Antibody design against 50S ribosomal protein L29

The target is 50S ribosomal protein L29 from Flavobacteriaceae: MKIADLSIADCKSAIDFIEELKNNRLELLKTQDLDSNKDDTIKSLHELQYNIRNSLFKRLMKMRTKLE

The starting Fv, with VH and VL each numbered sequentially: VH: EVQLVESGAEVKKPGASVKVSCKASGYTFTDFTMHWVRQAPGQRLEWMGWILIREDYTKYSQKFQDRVTITRDTSASTAYMELSSLRSEDTAIYYCARLGFSLYSDDLDDLANGRDYWGQGTLVTVSS VL: QSALTQPASVSGSPGQSITISCTGTSSDVENLEDASWFQQHPGKAPKLMLYDVSTRPSGVSSRFSGSKSGNTASLTISGLQAEDEADYYCSSETTNNRLVFGGGTKLTVL

Predicted structure:
């Protein structure tokens, strides 16, 4: 399943879940005194969340166009 | 109103570095990306990189990745682009740009109208 | 050299319609579903005219329209006016979340 196939509700749920994963990872890195800017997992989560937010934006803009 | 104000023109010698600032106002700085784009005289636009302001996460053009660093100071609503090991072919106008929509709003009224915003451009001249 | 190819120049007379093409030459940009178009007058910063192929930002004239077919996006300017004389750049985000600009097209209004 591709990101473009996600509904608005699924995009929102995925964004929230990824934020939770990011927070959990950041806590782990903090306890290990590691730099989050160099962590590949944090980088991958940033990119995934960004791509889902783009998909959400496109769906929301389609709704905006229909309203006007 | 959204404004992006860049630092003043710079003259540099080959081998030096330059750091251009871009102060943002009129919007929630941390809700958007910031892009850096340059244009040498009479030449095409070249994308250099972008930053997710809130996450402090950057992506760079493959061409510039060894020499460019993009940073930000959220307390000053300011983004920065630093280019090292300057050469004469780095002579260009350097733009910051807010391209795209708010990353953190799902309110239809809060979604960007698609408008882009650009700094006025910073001329960097690299000459011996 | 660019992953997005544009003609170097196009020309038209006032009142005509013209079309500028932008073709993806790499798998990273082949679908162009996010294609954008920027207008740039001499000495000024670029201005976004279209995004997501055909969507106009607020304040952009309906004389500017966009489409795509396969890996080619097109900008059409109808009712050509003297102030449309400018450089036009297409852009797209790669699958690796990097932005790419085309080489630019100089529009001359004769």
């Amino acid at each position: 399943m591709k990101i473009a196939d996600l509904s608005i509700a699924d995009c929102k749920s995925a964004i929230d879940f990824i934020e939770e994963l990011k927070n959990n990872r950041l806590e782990l890195l903090k306890t290990q005194d590691l730099d989050s800017n160099k962590d590949d997992t944090i980088k991958s989560l940033h990119e995934l969340q960004y791509n889902i937010r783009n998909s959400l934006f496109k769906r929301l803009m389609k709704m905006r166009t229909k309203l006007e | 109103e959204v404004q992006l104000v860049e630092s003043g023109a710079e003259v540099k010698k080959p081998g030096a570095s330059v750091k251009v600032s871009c102060k943002a106002s009129g919007y929630t700085f941390t809700d958007f990306t910031m892009h850096w784009v340059r244009q040498a005289p009479g030449q095409r636009l070249e994308w250099m990189g972008w930053i997710l302001i809130r996450e402090d996460y950057t992506k760079y053009s493959q061409k510039f990745q060894d020499r460019v660093t993009i940073t930000r100071d959220t307390s000053a609503s300011t983004a920065y682009m630093e280019l090292s090991s300057l050469r004469s072919e780095d002579t260009a106008i350097y733009y910051c740009a807010r391209l795209g929509f708010s990353l953190y709003s799902d309110d239809l009224d809060d979604l960007a109208n698609g408008r882009d915003y650009w700094g006025q451009g910073t001329l960097v001249t690299v000459s011996s | 050299q660019s992953a997005l190819t544009q003609p170097a120049s196009v020309s038209g007379s006032p009142g005509q319609s013209i079309t500028i093409s932008c073709t993806g030459t790499s798998s990273d940009v082949e679908n162009l579903e996010d294609a954008s178009w920027f207008q740039q007058h001499p000495g000024k910063a670029p201005k976004l005219m279209l995004y997501d192929v055909s969507t106009r930002p607020s304040g952009v004239s309906s004389r500017f329209s966009g489409s795509k077919s396969g890996n080619t996006a097109s900008l059409t300017i109808s009712g050509l006016q003297a102030e449309d004389e400018a450089d036009y750049y297409c852009s797209s985000e790669t699958t690796n979340n990097r932005l790419v600009f085309g080489g630019g097209t100089k529009l001359t209004v004769l």

Every structure and outcome described here is a computational prediction, not a measurement.

Step 1. What does VH W50V do? The predicted effect is strongly negative. In CDR-H2, VH Trp50 packs against the target's Tyr50, whereas valine makes no steady contact, probably because it is too short to reach that ring. The starting design remains the incumbent, the best so far.

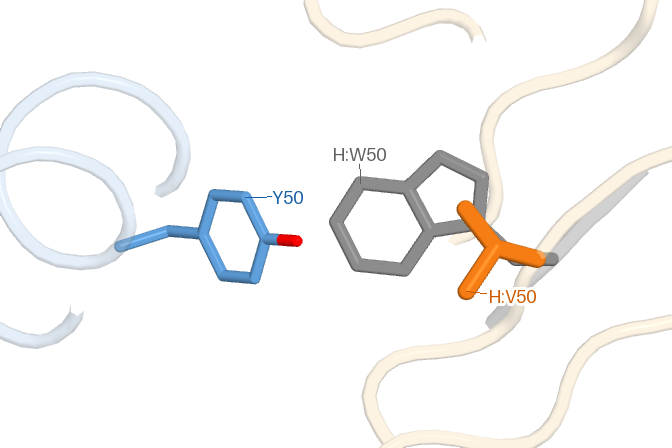
VH W50V beside target Tyr50, with the old side chain gray, the new one orange and the target blue. Each close-up shows one of several predicted models, with close polar atoms joined by dashes; the text goes by what most predictions agree on, which may be fewer bonds.

Step 2. How does VH D106E fare? It ranks higher and becomes the incumbent. This CDR-H3 replacement keeps the salt bridge to target Lys12 and adds packing on Phe57 and Leu60. Glutamate's extra methylene plausibly lets one side chain serve both the charge and the hydrophobic patch.

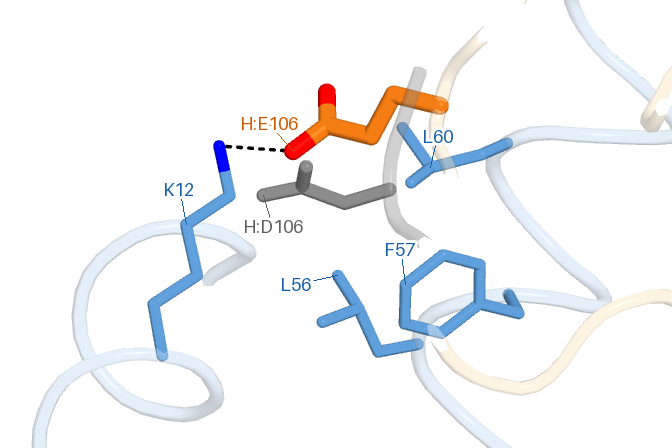
VH D106E with target Lys12, Leu56, Phe57 and Leu60.

Step 3. What follows from VH T33P/VL Y51T? The ranking is essentially unchanged, so the incumbent stays. VH Thr33 in CDR-H1 only grazes target Tyr50, while framework VL Tyr51 rests on target Met61. Neither replacement holds a steady contact, suggesting that these interactions are dispensable.

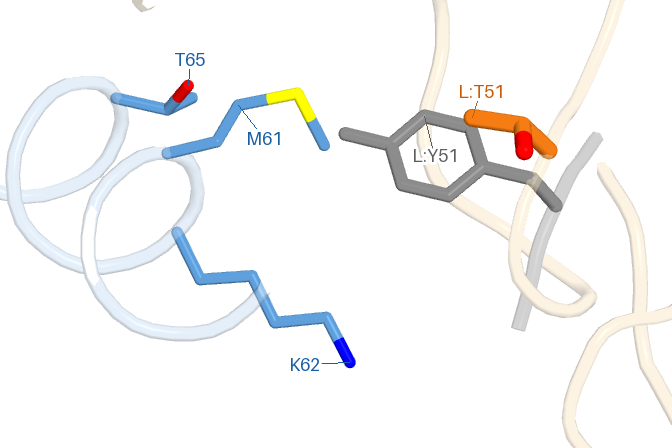
VL Y51T with target Met61, Lys62 and Thr65.

Step 4. Does VH F101S/L103Q matter? The predicted effect is about neutral, and the pair is dropped. Serine loses VH Phe101's packing on target Asn54, Phe57, Lys58 and Met61, and glutamine weakens VH Leu103's hold on target Tyr50 and Arg53. New packing by VH Leu111 and Ala112 may compensate.

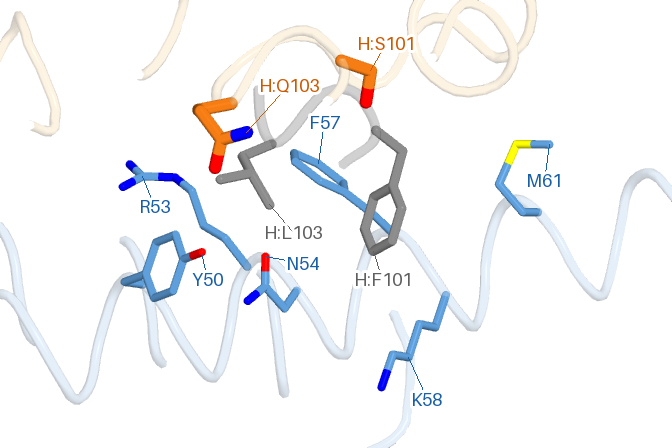
VH F101S/L103Q with target Tyr50, Arg53, Asn54, Phe57, Lys58 and Met61.

Step 5. Where does VH Y57K/Y104I rank? Far lower than the incumbent. VH Tyr57 in CDR-H2 packs on target His46 and Glu47 and hydrogen-bonds to the latter, while VH Tyr104 in CDR-H3 lies against target Arg53. With both replaced, no reliable complex is predicted, so new contacts cannot be read.

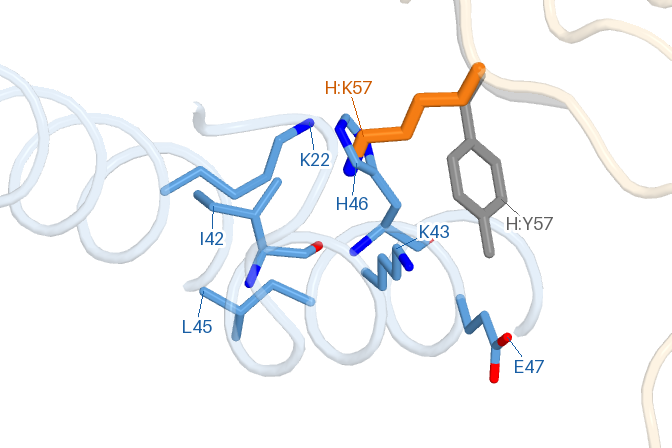
VH Y57K laid onto the earlier pose, with target Lys22, Ile42, Lys43, Leu45, His46 and Glu47.

Step 6. And VH Y57K alone? This also ranks far lower, again without a dependable pose, so it suffices to explain step 5. Lysine might seem a natural partner for target Glu47, but it apparently cannot substitute for tyrosine's flat ring and hydroxyl.

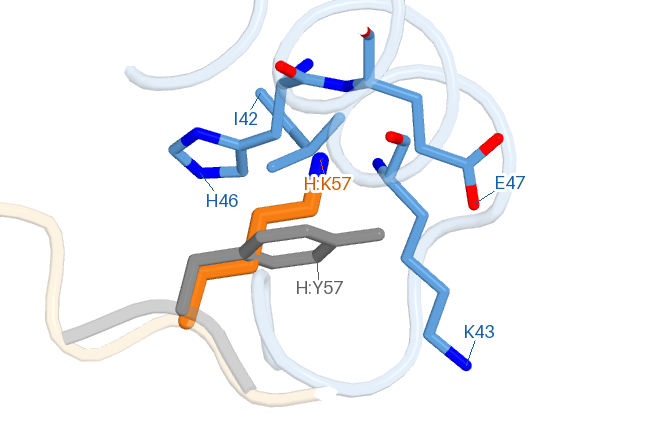
VH Y57K laid onto the earlier pose, with target Ile42, Lys43, His46 and Glu47.

Step 7. What comes of VH F101I/L108W? The predicted effect is positive, giving a new incumbent. VH Ile101 keeps target Phe57, Lys58 and Met61 but releases Asn54. Further along CDR-H3, VH Trp108 retains leucine's packing on target Arg64, adds a backbone hydrogen bond to it and reaches Leu67. The broader contact may help, though this step cannot apportion credit.

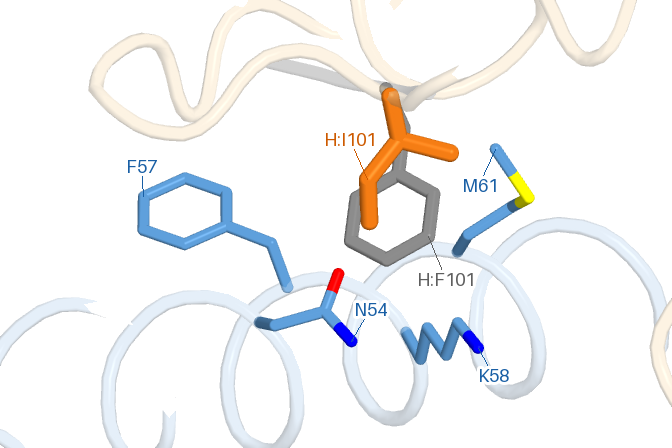
VH F101I with target Asn54, Phe57, Lys58 and Met61.

Step 8. How does VH D56N/VL Y51L compare? It ranks higher, and both replacements carry forward. VH position 56 in CDR-H2 has no steady target contact either way, and VL Leu51 merely brushes the target Met61 on which tyrosine packed. VH Leu52 gains packing on target Tyr50, but the contacts offer no clear explanation.

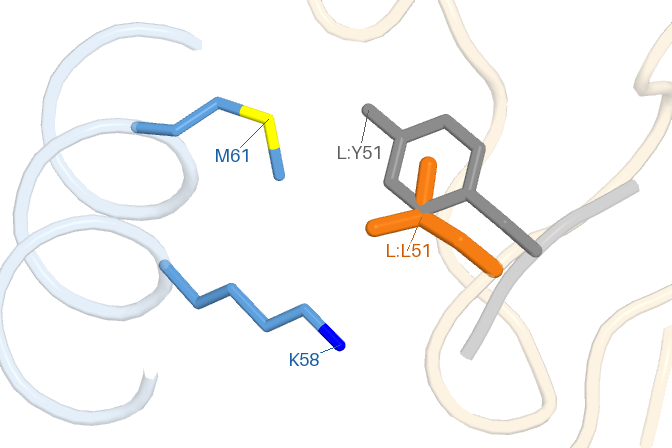
VL Y51L with target Lys58 and Met61.

Step 9. What about VH Y57W/W108P? The predicted effect is negative. VH Trp57 packs on target His46, Glu47 and Tyr50 but gives up Lys43 and the hydrogen bond to Glu47. VH Pro108 still touches target Arg64, yet loses the backbone bond and the reach to Leu67. Either replacement could be responsible.

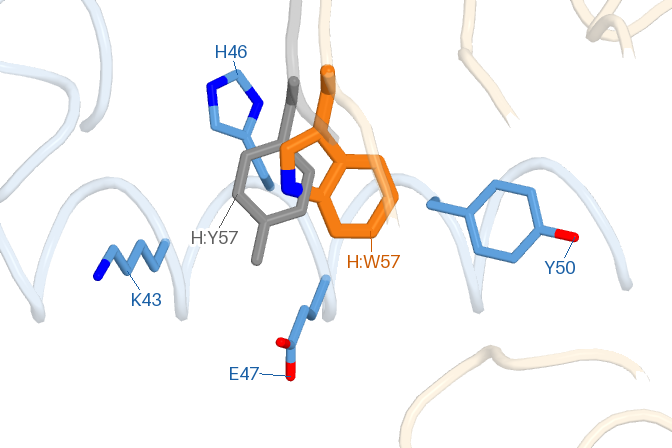
VH Y57W with target Lys43, His46, Glu47 and Tyr50.

Step 10. What happens with VL E33L/D52P? The design ranks much lower. VL Glu33 in CDR-L1 has only a glancing contact with target Lys2, which leucine lacks. VL Asp52 in CDR-L2 forms salt bridges with target Lys58 and Lys62, and proline forfeits both. That loss is the likelier cause, although neither replacement is tested alone.

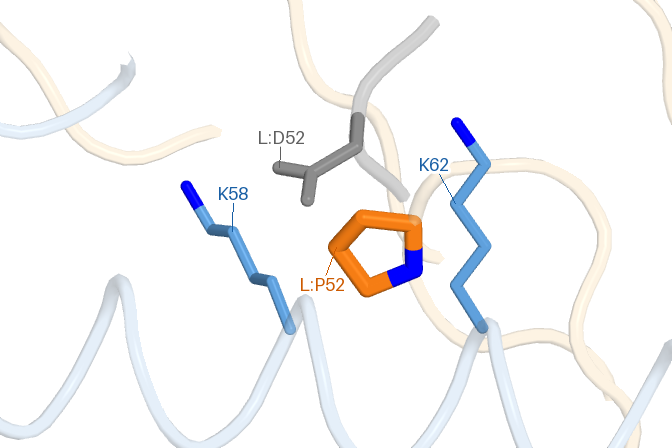
VL D52P with target Lys58 and Lys62.

Step 11. What does VH Y104R bring? A large negative predicted effect. Where tyrosine packs against target Arg53, arginine sets one positive charge beside another. The pose shifts, and neighbouring VH Leu103 comes away from target Tyr50 and Asn54. Repulsion and the loss of ring packing probably both contribute.

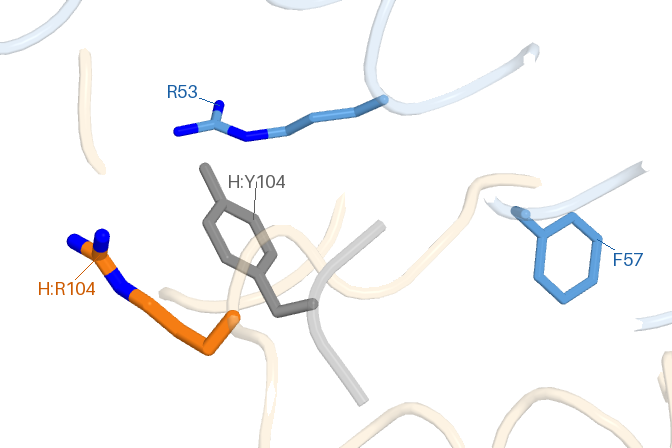
VH Y104R with target Arg53 and Phe57.

Step 12. How is VH Y57E/G114L placed? It ranks far lower. VH Glu57 hydrogen-bonds to target His46 but abandons Glu47, which shares its charge. In CDR-H3, VH Leu114 packs on target Phe57 and Met61, where glycine scarcely reached Met61. Step 6 makes the missing tyrosine a suspect, but leucine's bulk may also interfere.

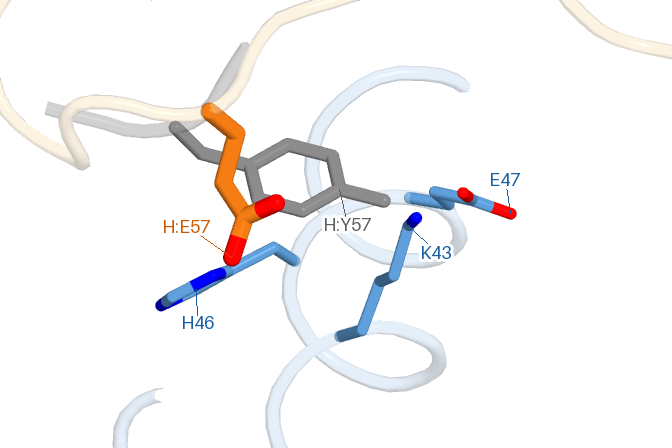
VH Y57E with target Lys43, His46 and Glu47.

Step 13. What results from VH L52F/VL N97F? The predicted effect is sharply negative. VH Phe52 adds target His46 to leucine's contact with Tyr50. In CDR-L3, VL Phe97 trades a hydrogen bond to target Asn51 for packing on Glu47, Tyr50 and Asn51. The pose moves, and VH Tyr57 and Lys59 stop packing on target Glu47, suggesting crowding.

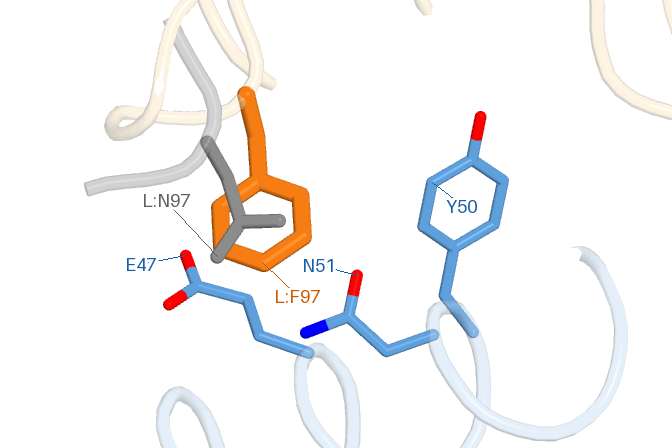
VL N97F with target Glu47, Tyr50 and Asn51.

Step 14. What if VH I101F restores the original residue? It ranks lower, so isoleucine stays. Both side chains pack on target Phe57 and Lys58, but with phenylalanine VH Leu111 loses target Met61. The smaller residue may let CDR-H3 settle better, which suggests it contributed in step 7.

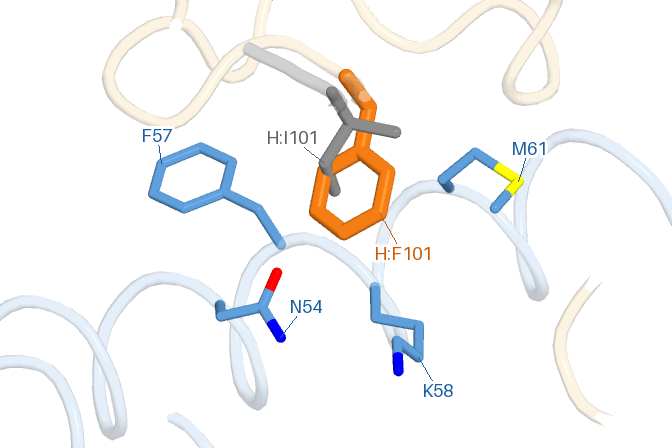
VH I101F with target Asn54, Phe57, Lys58 and Met61.

Step 15. How does VH Y104V/E106N turn out? It ranks far lower than the incumbent. Neither replacement holds a steady contact, so VH Tyr104's packing on target Arg53 disappears, along with VH Glu106's links to target Lys12, Phe57 and Leu60. The pose shifts, plausibly because CDR-H3 loses two supports at once.

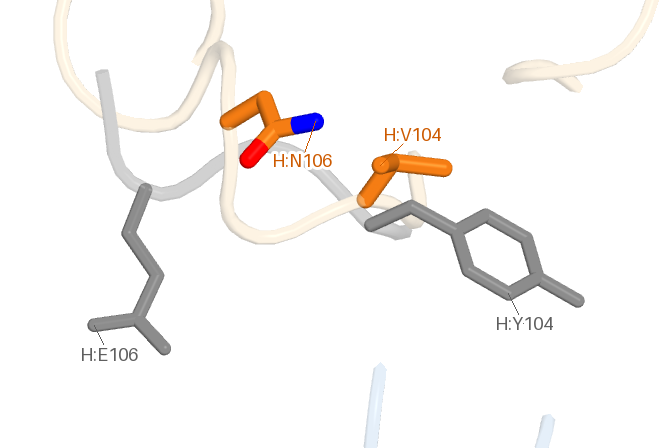
VH Y104V/E106N with the old binder laid onto the new pose, and no target residue near enough to draw.

The best design overall is the incumbent from step 8, carrying VH D56N/F101I/D106E/L108W and VL Y51L. It ranks far higher than the start and has a confidently predicted interface: VH: EVQLVESGAEVKKPGASVKVSCKASGYTFTDFTMHWVRQAPGQRLEWMGWILIRENYTKYSQKFQDRVTITRDTSASTAYMELSSLRSEDTAIYYCARLGISLYSEDWDDLANGRDYWGQGTLVTVSS VL: QSALTQPASVSGSPGQSITISCTGTSSDVENLEDASWFQQHPGKAPKLMLLDVSTRPSGVSSRFSGSKSGNTASLTISGLQAEDEADYYCSSETTNNRLVFGGGTKLTVL

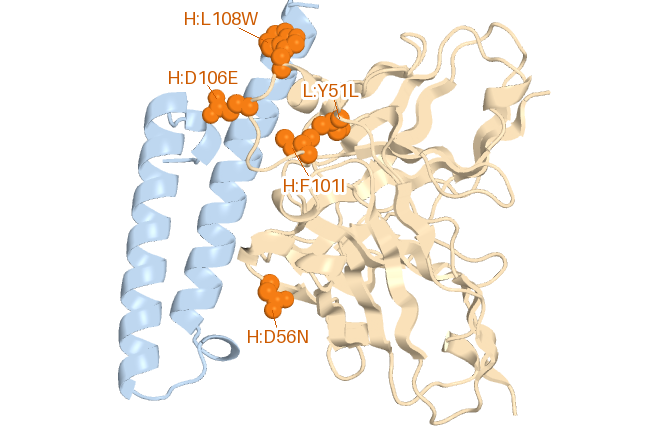
The final complex, with the target pale blue, the binder pale orange and the changed side chains as orange spheres.

The predictions favor aromatic residues against this helical surface: VH Trp50 on target Tyr50, VH Tyr57 on target Lys43, His46 and Glu47, and VH Tyr104 on target Arg53. They also favor acids facing the target's lysines, with VH Glu106 at Lys12 and VL Asp52 at Lys58 and Lys62. Isoleucine is preferred to phenylalanine at VH 101, beside target Phe57. VH Trp108, reaching target Arg64 and Leu67, belongs to the favored combination, though it is never tested alone.

The predictions argue against shrinking VH Trp50, putting a charge at VH 57, placing arginine opposite target Arg53, or enlarging VH Leu52 and VL Asn97 together. Added contacts do not ensure a higher rank, especially when existing ones are displaced.